Target, a class I SAM-dependent methyltransferase from Planctomycetota: MSDLPTSVLKRVLEVEPMDTEQEVVEYDAMDHETPKAAFIERLRQLGAPGNEQGRMLDIATGPGHIPLQLCDAFGSISVVGIDLAPKMIAMANRRLAESPHTGRIDFVLGDAKKMPFADASFDTVFSNTSLHHLPEPRPMLAEAWRVLKSGGVLLIRDLYRPADEATLEKIVAEQTTGSTAFQRKMFADSLRAALTPDELLYLAREVGMTNIEVVIDTDRHMSLQSVV

Starting design, a 91-residue minibinder: MLSRRERALRFLERMRSARTADDARRIYREFIDEMFLDDDFFDDDDDDDDDDDDDEFELIIKFSYYYYYTVHDGDADDLLSRLLAALRALR

Predicted structure:
Amino acid sequence: MSDLPTSVLKRVLEVEPMDTEQEVVEYDAMDHETPKAAFIERLRQLGAPGNEQGRMLDIATGPGHIPLQLCDAFGSISVVGIDLAPKMIAMANRRLAESPHTGRIDFVLGDAKKMPFADASFDTVFSNTSLHHLPEPRPMLAEAWRVLKSGGVLLIRDLYRPADEATLEKIVAEQTTGSTAFQRKMFADSLRAALTPDELLYLAREVGMTNIEVVIDTDRHMSLQSVV
Amino acid sequence: MLSRRERALRFLERMRSARTADDARRIYREFIDEMFLDDDFFDDDDDDDDDDDDDEFELIIKFSYYYYYTVHDGDADDLLSRLLAALRALR
């Protein structure tokens, strides 16, 4: 029986959403390239896009990097990105306007807990590094499942809460070498706000997800994903 | 000088009149830019009442959802009616 990592730390929620100009600029300046390539490869391994002209949903799309990279990687897909942060959507739209993908991607300002999308309308639903921002993640998980087609690809990846304070401090020191003090604090706060893998699996099952698993990607990342 | 409500209404009328998805996308991007990158759109009235800001943000979410239905051939009529009602009630 496989045991997922546990934690003795209580979850400490973040105080503010990521929507100040400083937070948006500092977040966009962080290195997103290496983790995004791994995320896209995981989507491919899970069977995305599933349909050559598949519709994909990026929940909490942020500044829009992943939708653009997906359109580079898959020639006929379309992507919808939704985010509650207006400055993220504005940045994503500007990035899209400078790309060759303007007719393939739509960025929607909206709330992941109550999305405008019809039941079973996406072949692939994904979210990267966003779930820990939600004090209550169940509505977002339920909405992700609702809009996903039966047999579709699900990938919700986030940080997971470290086992103890010493582990958290070690990860922060290792992962924020060369980062600003602001970036270091953001990362530590994210780790404290993250779910554990067991908590995520429990919540996914509680909202009715089936044929899913939680896997460990790195010493700090987990993925809730559809079973191939 | 149009009020914030009047400017939002003009964007809504432009969106209703959009003939193509590309036109709708352009109008939406202009709306987002005016609203959040142009500091004047919803910040003109110096009002300390945070409740008005929450109502305006929900209105912007409704506009964004109306935009999505316009591009993706969703049933936008009910949402449009709710959006018009919300704009009129902002007094």

The target site ran across strands bearing Val80, Ile82 and Asp106 to Leu109, between a helix carrying Pro86, Ile89, Ala90 and Asn93 and a loop running from Gly110 to Phe117. The binder's second helix lay against the target helix and reached the strands, while its third covered the strands and loop. All structures and binding outcomes here were computed by a structure prediction model, not measured. Each round changed the reference, meaning the best design so far.

Round 1 made the change Y67Q, which was predicted to diminish binding sharply. Tyr67, on the binder's third helix, had hydrogen-bonded to target Asp106, whereas glutamine only grazed that residue. Although glutamine can also donate hydrogen bonds, its flexible side chain was evidently a poor substitute here.

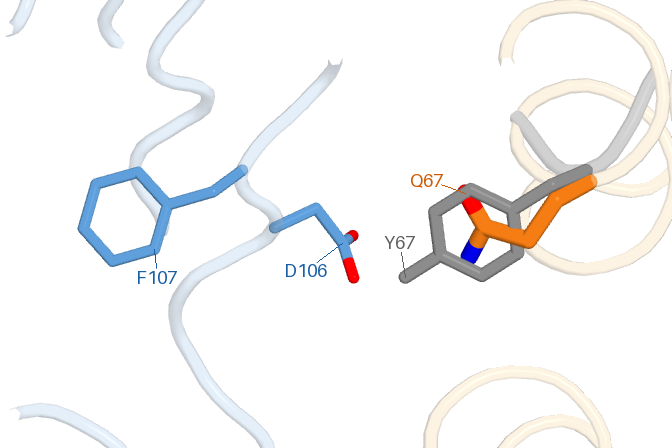
Y67Q beside target Asp106 and Phe107, with the old side chain gray, the new one orange and target residues blue. Dashes in these pictures mark polar contacts in a single prediction; only those that persist from model to model count as bonds in the text.

Round 2 combined F36H, F57L and S64P, and the variant underperformed badly in silico. The model could not place it reliably. Binder Phe36 had rested on target Pro86 and Leu109, Phe57 on Leu84 and Pro86, and Ser64 had hydrogen-bonded to the Leu109 backbone. Proline lacks serine's hydroxyl and tends to disrupt helices, making it a plausible but unproven cause.

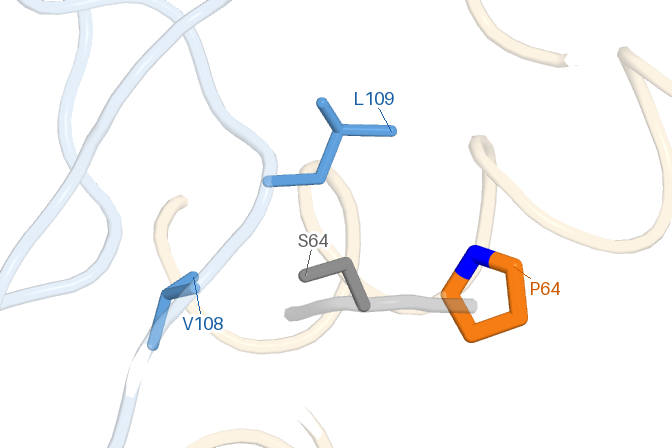
S64P near target Val108 and Leu109, with the variant laid onto the reference pose.

In round 3, I32M, Y67R and H72E together were predicted to be strongly deleterious, leaving the binding geometry uncertain. Binder Ile32 had nestled against target Ile89, Ala90 and Leu109, while Tyr67 and His72 had hydrogen-bonded to Asp106. Glutamate at 72 could have repelled that aspartate, but the separate effects were unknown.

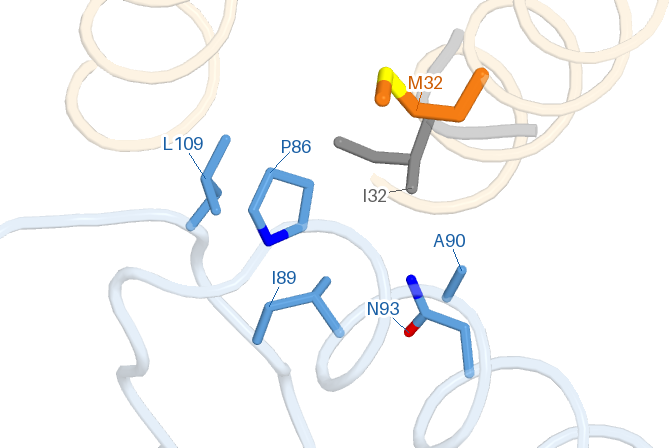
I32M among target Pro86, Ile89, Ala90, Asn93 and Leu109, superimposed on the reference pose.

With F36W, F57E and I61V in round 4, the modelled interface deteriorated. Binder Trp36 left target Pro86 and Leu109 for Glu21, Val24, Lys87 and Ala90. Glu57 traded packing on Leu84 and Pro86 for a salt bridge to Lys114, and Val61 kept Gly110 but lost Leu109, which binder Ile60 now touched. The new contacts apparently did not repay the loss of nonpolar packing.

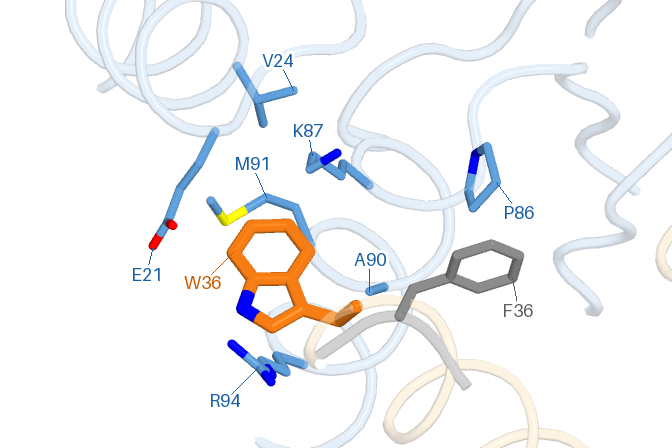
F36W with target Glu21, Val24, Pro86, Lys87, Ala90, Met91 and Arg94.

Round 5 tried Y67F, which was predicted to boost binding and became the reference. Without the hydroxyl, the ring packed against target Asp106 instead of hydrogen-bonding to it. Elsewhere, binder Asp33 gained a salt bridge to Arg94, Ile60 met Leu109, and Ile61 left Gly110. Read alongside round 1, this suggested that the ring was the useful part of Tyr67.

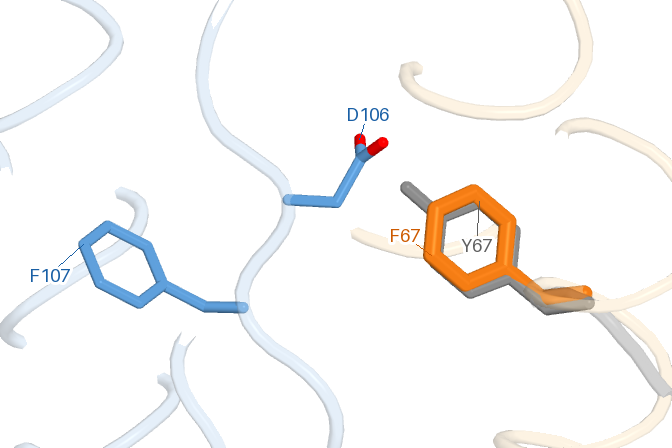
Y67F next to target Asp106 and Phe107.

The Y28Q variant of round 6 was expected to be a much weaker binder, and it had no dependable pose. Tyr28, on the binder's second helix, had hydrogen-bonded to the backbone of target Phe107 and Leu109. Glutamine is shorter and more flexible, so it probably could not hold a polar group in the same place.

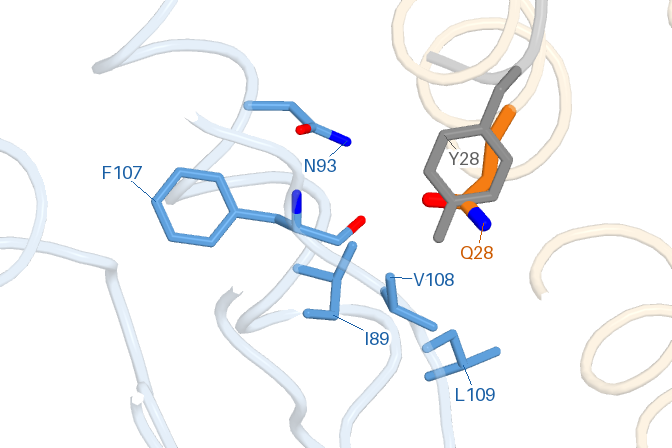
Y28Q near target Ile89, Asn93 and Phe107 to Leu109, overlaid on the reference pose.

Round 7 brought D33V, F57L and L59I, a set predicted to be neutral and not carried forward. Binder Val33 lost the salt bridge to target Arg94, Leu57 only brushed Pro86 and Leu109, and position 59 remained out of steady contact. Meanwhile, binder Arg29 picked up Leu96, and Leu37 met Ala90 and Arg94. Neither the salt bridge nor the ring at 57 seemed indispensable.

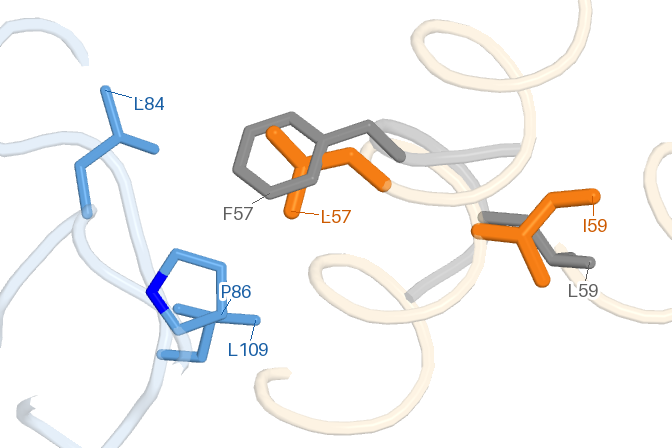
F57L and L59I, with target Leu84, Pro86 and Leu109.

In round 8, Y28F was predicted to diminish binding greatly. The model again settled on no reliable arrangement. Phenylalanine kept the ring but lacked the hydroxyl that could bond to the backbone of target Phe107 and Leu109. Together with Y28Q, this implied a need for both the hydroxyl and the rigid ring positioning it. The same substitution thus had opposite effects at 28 and 67.

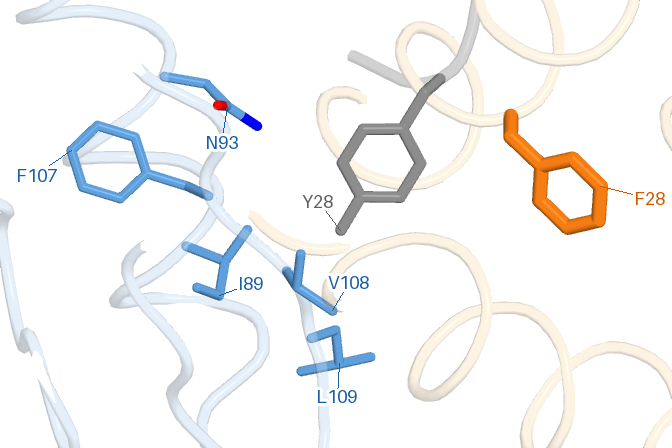
Y28F placed on the reference pose, near target Ile89, Asn93 and Phe107 to Leu109.

Round 9 introduced F67N, which underperformed in silico. Binder Phe67 had lain against target Asp106, but the smaller asparagine made no lasting contact. Like glutamine, it offered an amide where the site appeared to prefer a broad aromatic face.

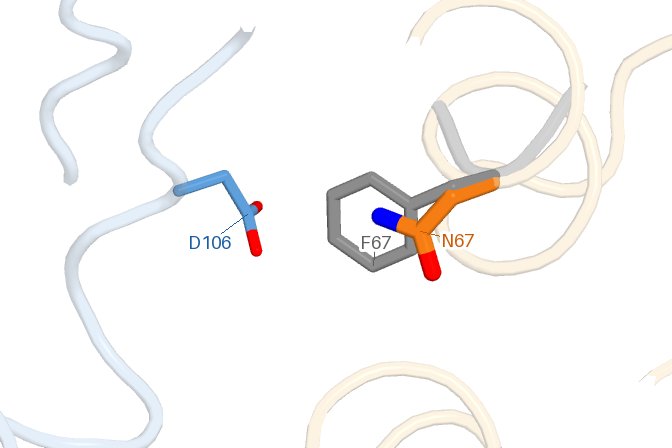
F67N and target Asp106.

Round 10 joined F57W, Y69W and H72T, and the modelled interface deteriorated markedly. Binder Trp57 kept target Pro86 but lost Leu84, Trp69 preserved the packing and backbone hydrogen bond at Pro116, and Thr72 lost histidine's bond to Asp106. Ile61 regained Gly110, but Arg25 stopped packing on Asp106, and the bonds from Tyr28 and Arg29 to the Phe107 and Thr102 backbones disappeared. Loosening along this strand may have mattered, though no single change could be blamed.

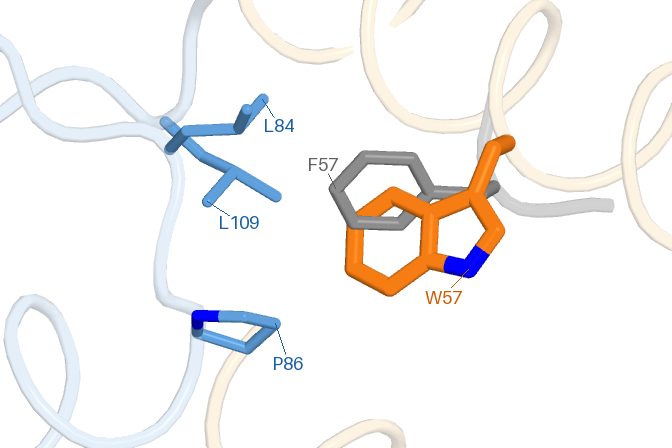
F57W with target Leu84, Pro86 and Leu109.

The change in round 11, F42Y, was predicted to be neutral, so the reference stood. Phe42, in a binder loop, had touched target Pro86. Tyrosine made no steady contact, while binder Leu37 gained one with Ala90. The loop contact was probably peripheral.

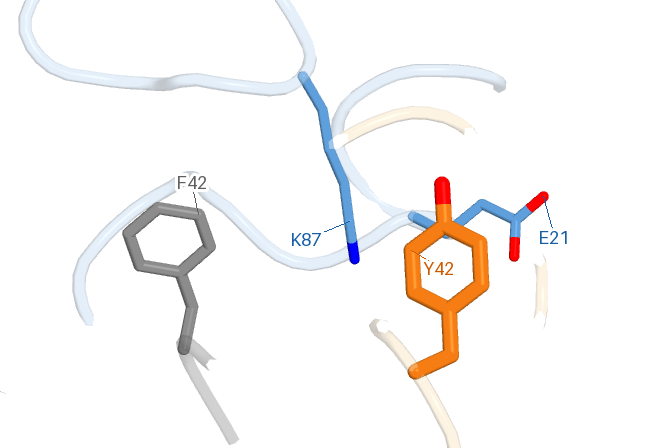
F42Y near target Glu21 and Lys87, with the old binder laid onto the new pose.

Round 12 combined R25S, F36G and D39E, giving what was expected to be a far weaker binder, with no trustworthy placement. Binder Arg25 had formed a salt bridge to target Asp106, Phe36 had covered Pro86 and Ala90, and Asp39 had only skimmed Lys87. Serine removed the charge, and glycine removed the ring while favoring helix less. Either could have contributed.

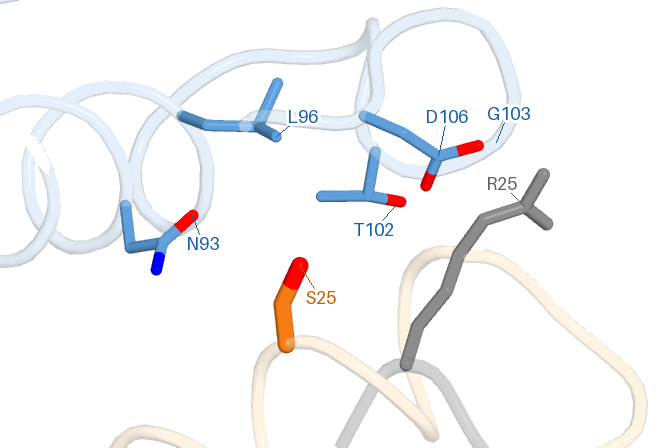
R25S near target Asn93, Leu96, Thr102, Gly103 and Asp106, superimposed on the reference pose.

In round 13, R29L, F57Y and Y65M were together predicted to be highly deleterious. Binder Leu29 still touched target Asn93 but lost arginine's bonds to the Thr102 and Ile105 backbones. Tyr57 kept its packing and added a bond to the Leu84 backbone. Met65 retained only Pro116, giving up packing on Val108 and Gly110 and bonds to the Asp111 and Lys114 backbones. Binder Ser64 also lost its bond to Leu109. These lost backbone bonds offered a likely explanation.

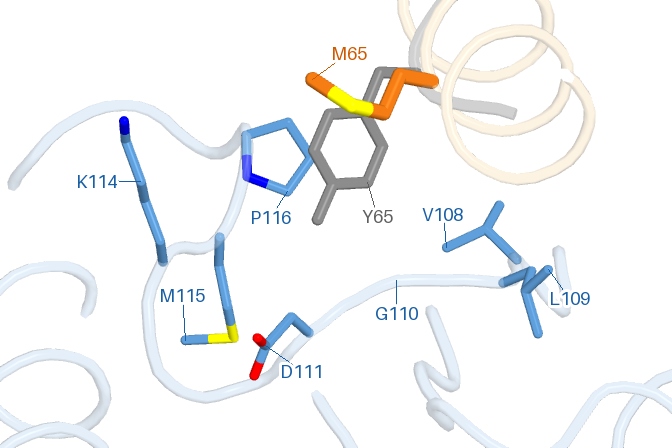
Y65M beside target Val108 to Asp111 and Lys114 to Pro116.

Round 14 made R5P, I60A and Y69L, and this variant outperformed the reference in silico and replaced it. Position 5, on the binder's first helix, had no steady target contact before or after. Ala60 and Leu69 only grazed target Leu109 and Pro116, respectively, and the backbone bond from Tyr69 was gone, as was the Asp33 salt bridge. However, binder Ile61 regained Gly110 and Tyr65 reached Met115. Smaller neighbors may have let these two settle more closely, but the gain could not be assigned to one change.

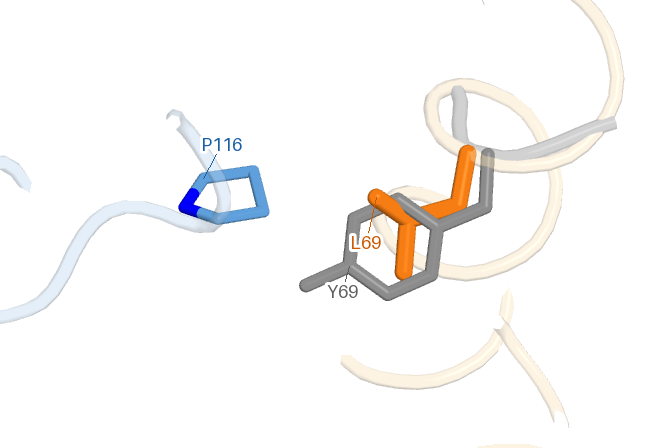
Y69L and target Pro116.

With D33V, D54A and G74I in round 15, the modelled interface was essentially unchanged, and the reference was kept. Binder Asp33 had scarcely reached target Ala90, whereas valine packed on Asn93 and Arg94. Positions 54 and 74 made no steady contact. Binder Arg29 gained Leu96, Thr102 and a salt bridge to Asp106, while Ile32 lost Leu109. Additional contacts did not necessarily mean better predicted binding.

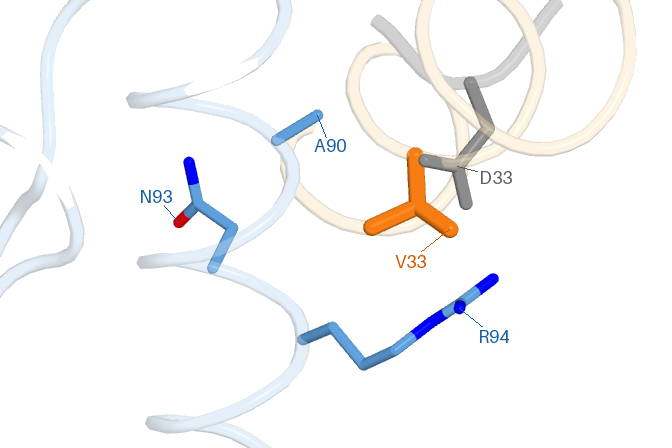
D33V with target Ala90, Asn93 and Arg94.

Round 16 tested D44E, which was predicted to be neutral and was not retained. Neither side chain at this binder loop position contacted the target consistently, and the charge was conserved, so there was little reason for a difference.

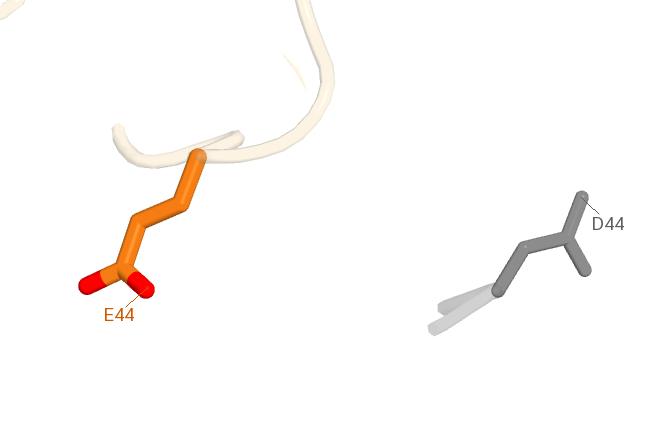
D44E, with the old binder laid onto the new pose and no target residue near enough to draw.

In round 17, Y65N was predicted to diminish binding. Binder Tyr65 had packed on target Val108, Gly110, Met115 and Pro116 and hydrogen-bonded to the Asp111 and Lys114 backbones. Asparagine kept only Pro116, as methionine had. This isolated change supported the inference that tyrosine's reach and hydroxyl suited the target loop.

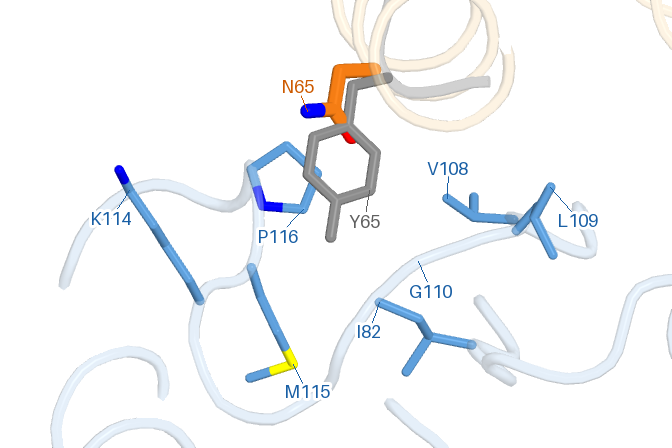
Y65N among target Ile82, Val108 to Gly110 and Lys114 to Pro116.

The best design was therefore that of round 14, carrying R5P, I60A, Y67F and Y69L. It had a confidently modelled interface and was expected to be a stronger binder than the start.

Final design: MLSRPERALRFLERMRSARTADDARRIYREFIDEMFLDDDFFDDDDDDDDDDDDDEFELAIKFSYYFYLTVHDGDADDLLSRLLAALRALR

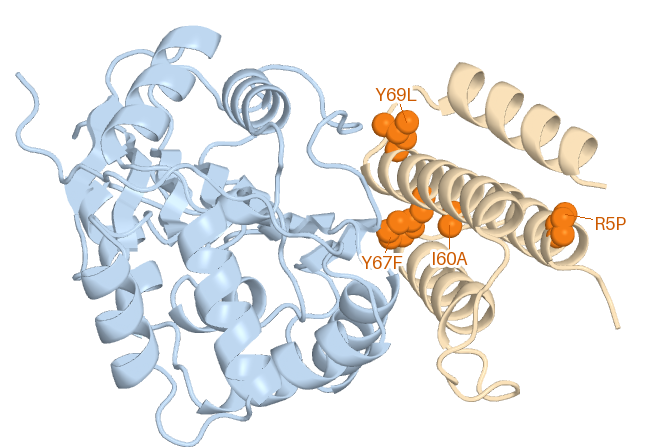
The final complex, with the target pale blue, the binder pale orange and side chains that differ from the start as orange spheres.

For this target, the predictions favored tyrosines that reach exposed backbone: binder Tyr28 for target Phe107 and Leu109, and Tyr65 for Asp111 and Lys114. At 67 they favored a plain aromatic ring against Asp106. Single changes argued against glutamine or phenylalanine at 28, asparagine at 65, and either amide at 67.

Evidence for the rest came from combined changes or modelled contacts alone. It favored nonpolar side chains at binder positions 32, 36, 57 and 61 over the patch around target Pro86, Ile89 and Leu109, a small hydroxyl at 64, and Arg25 and His72 as polar partners for Asp106. Binder Tyr68, never varied, bonded to Arg55 and covered Val80, Val108, Pro116 and Phe117. Positions 33, 42, 44, 60 and 69 appeared more forgiving. The predictions discouraged trading the central packing or backbone bonds for new contacts at the rim and, more tentatively, placing proline or glycine in the contacting helices or an acid beside Asp106.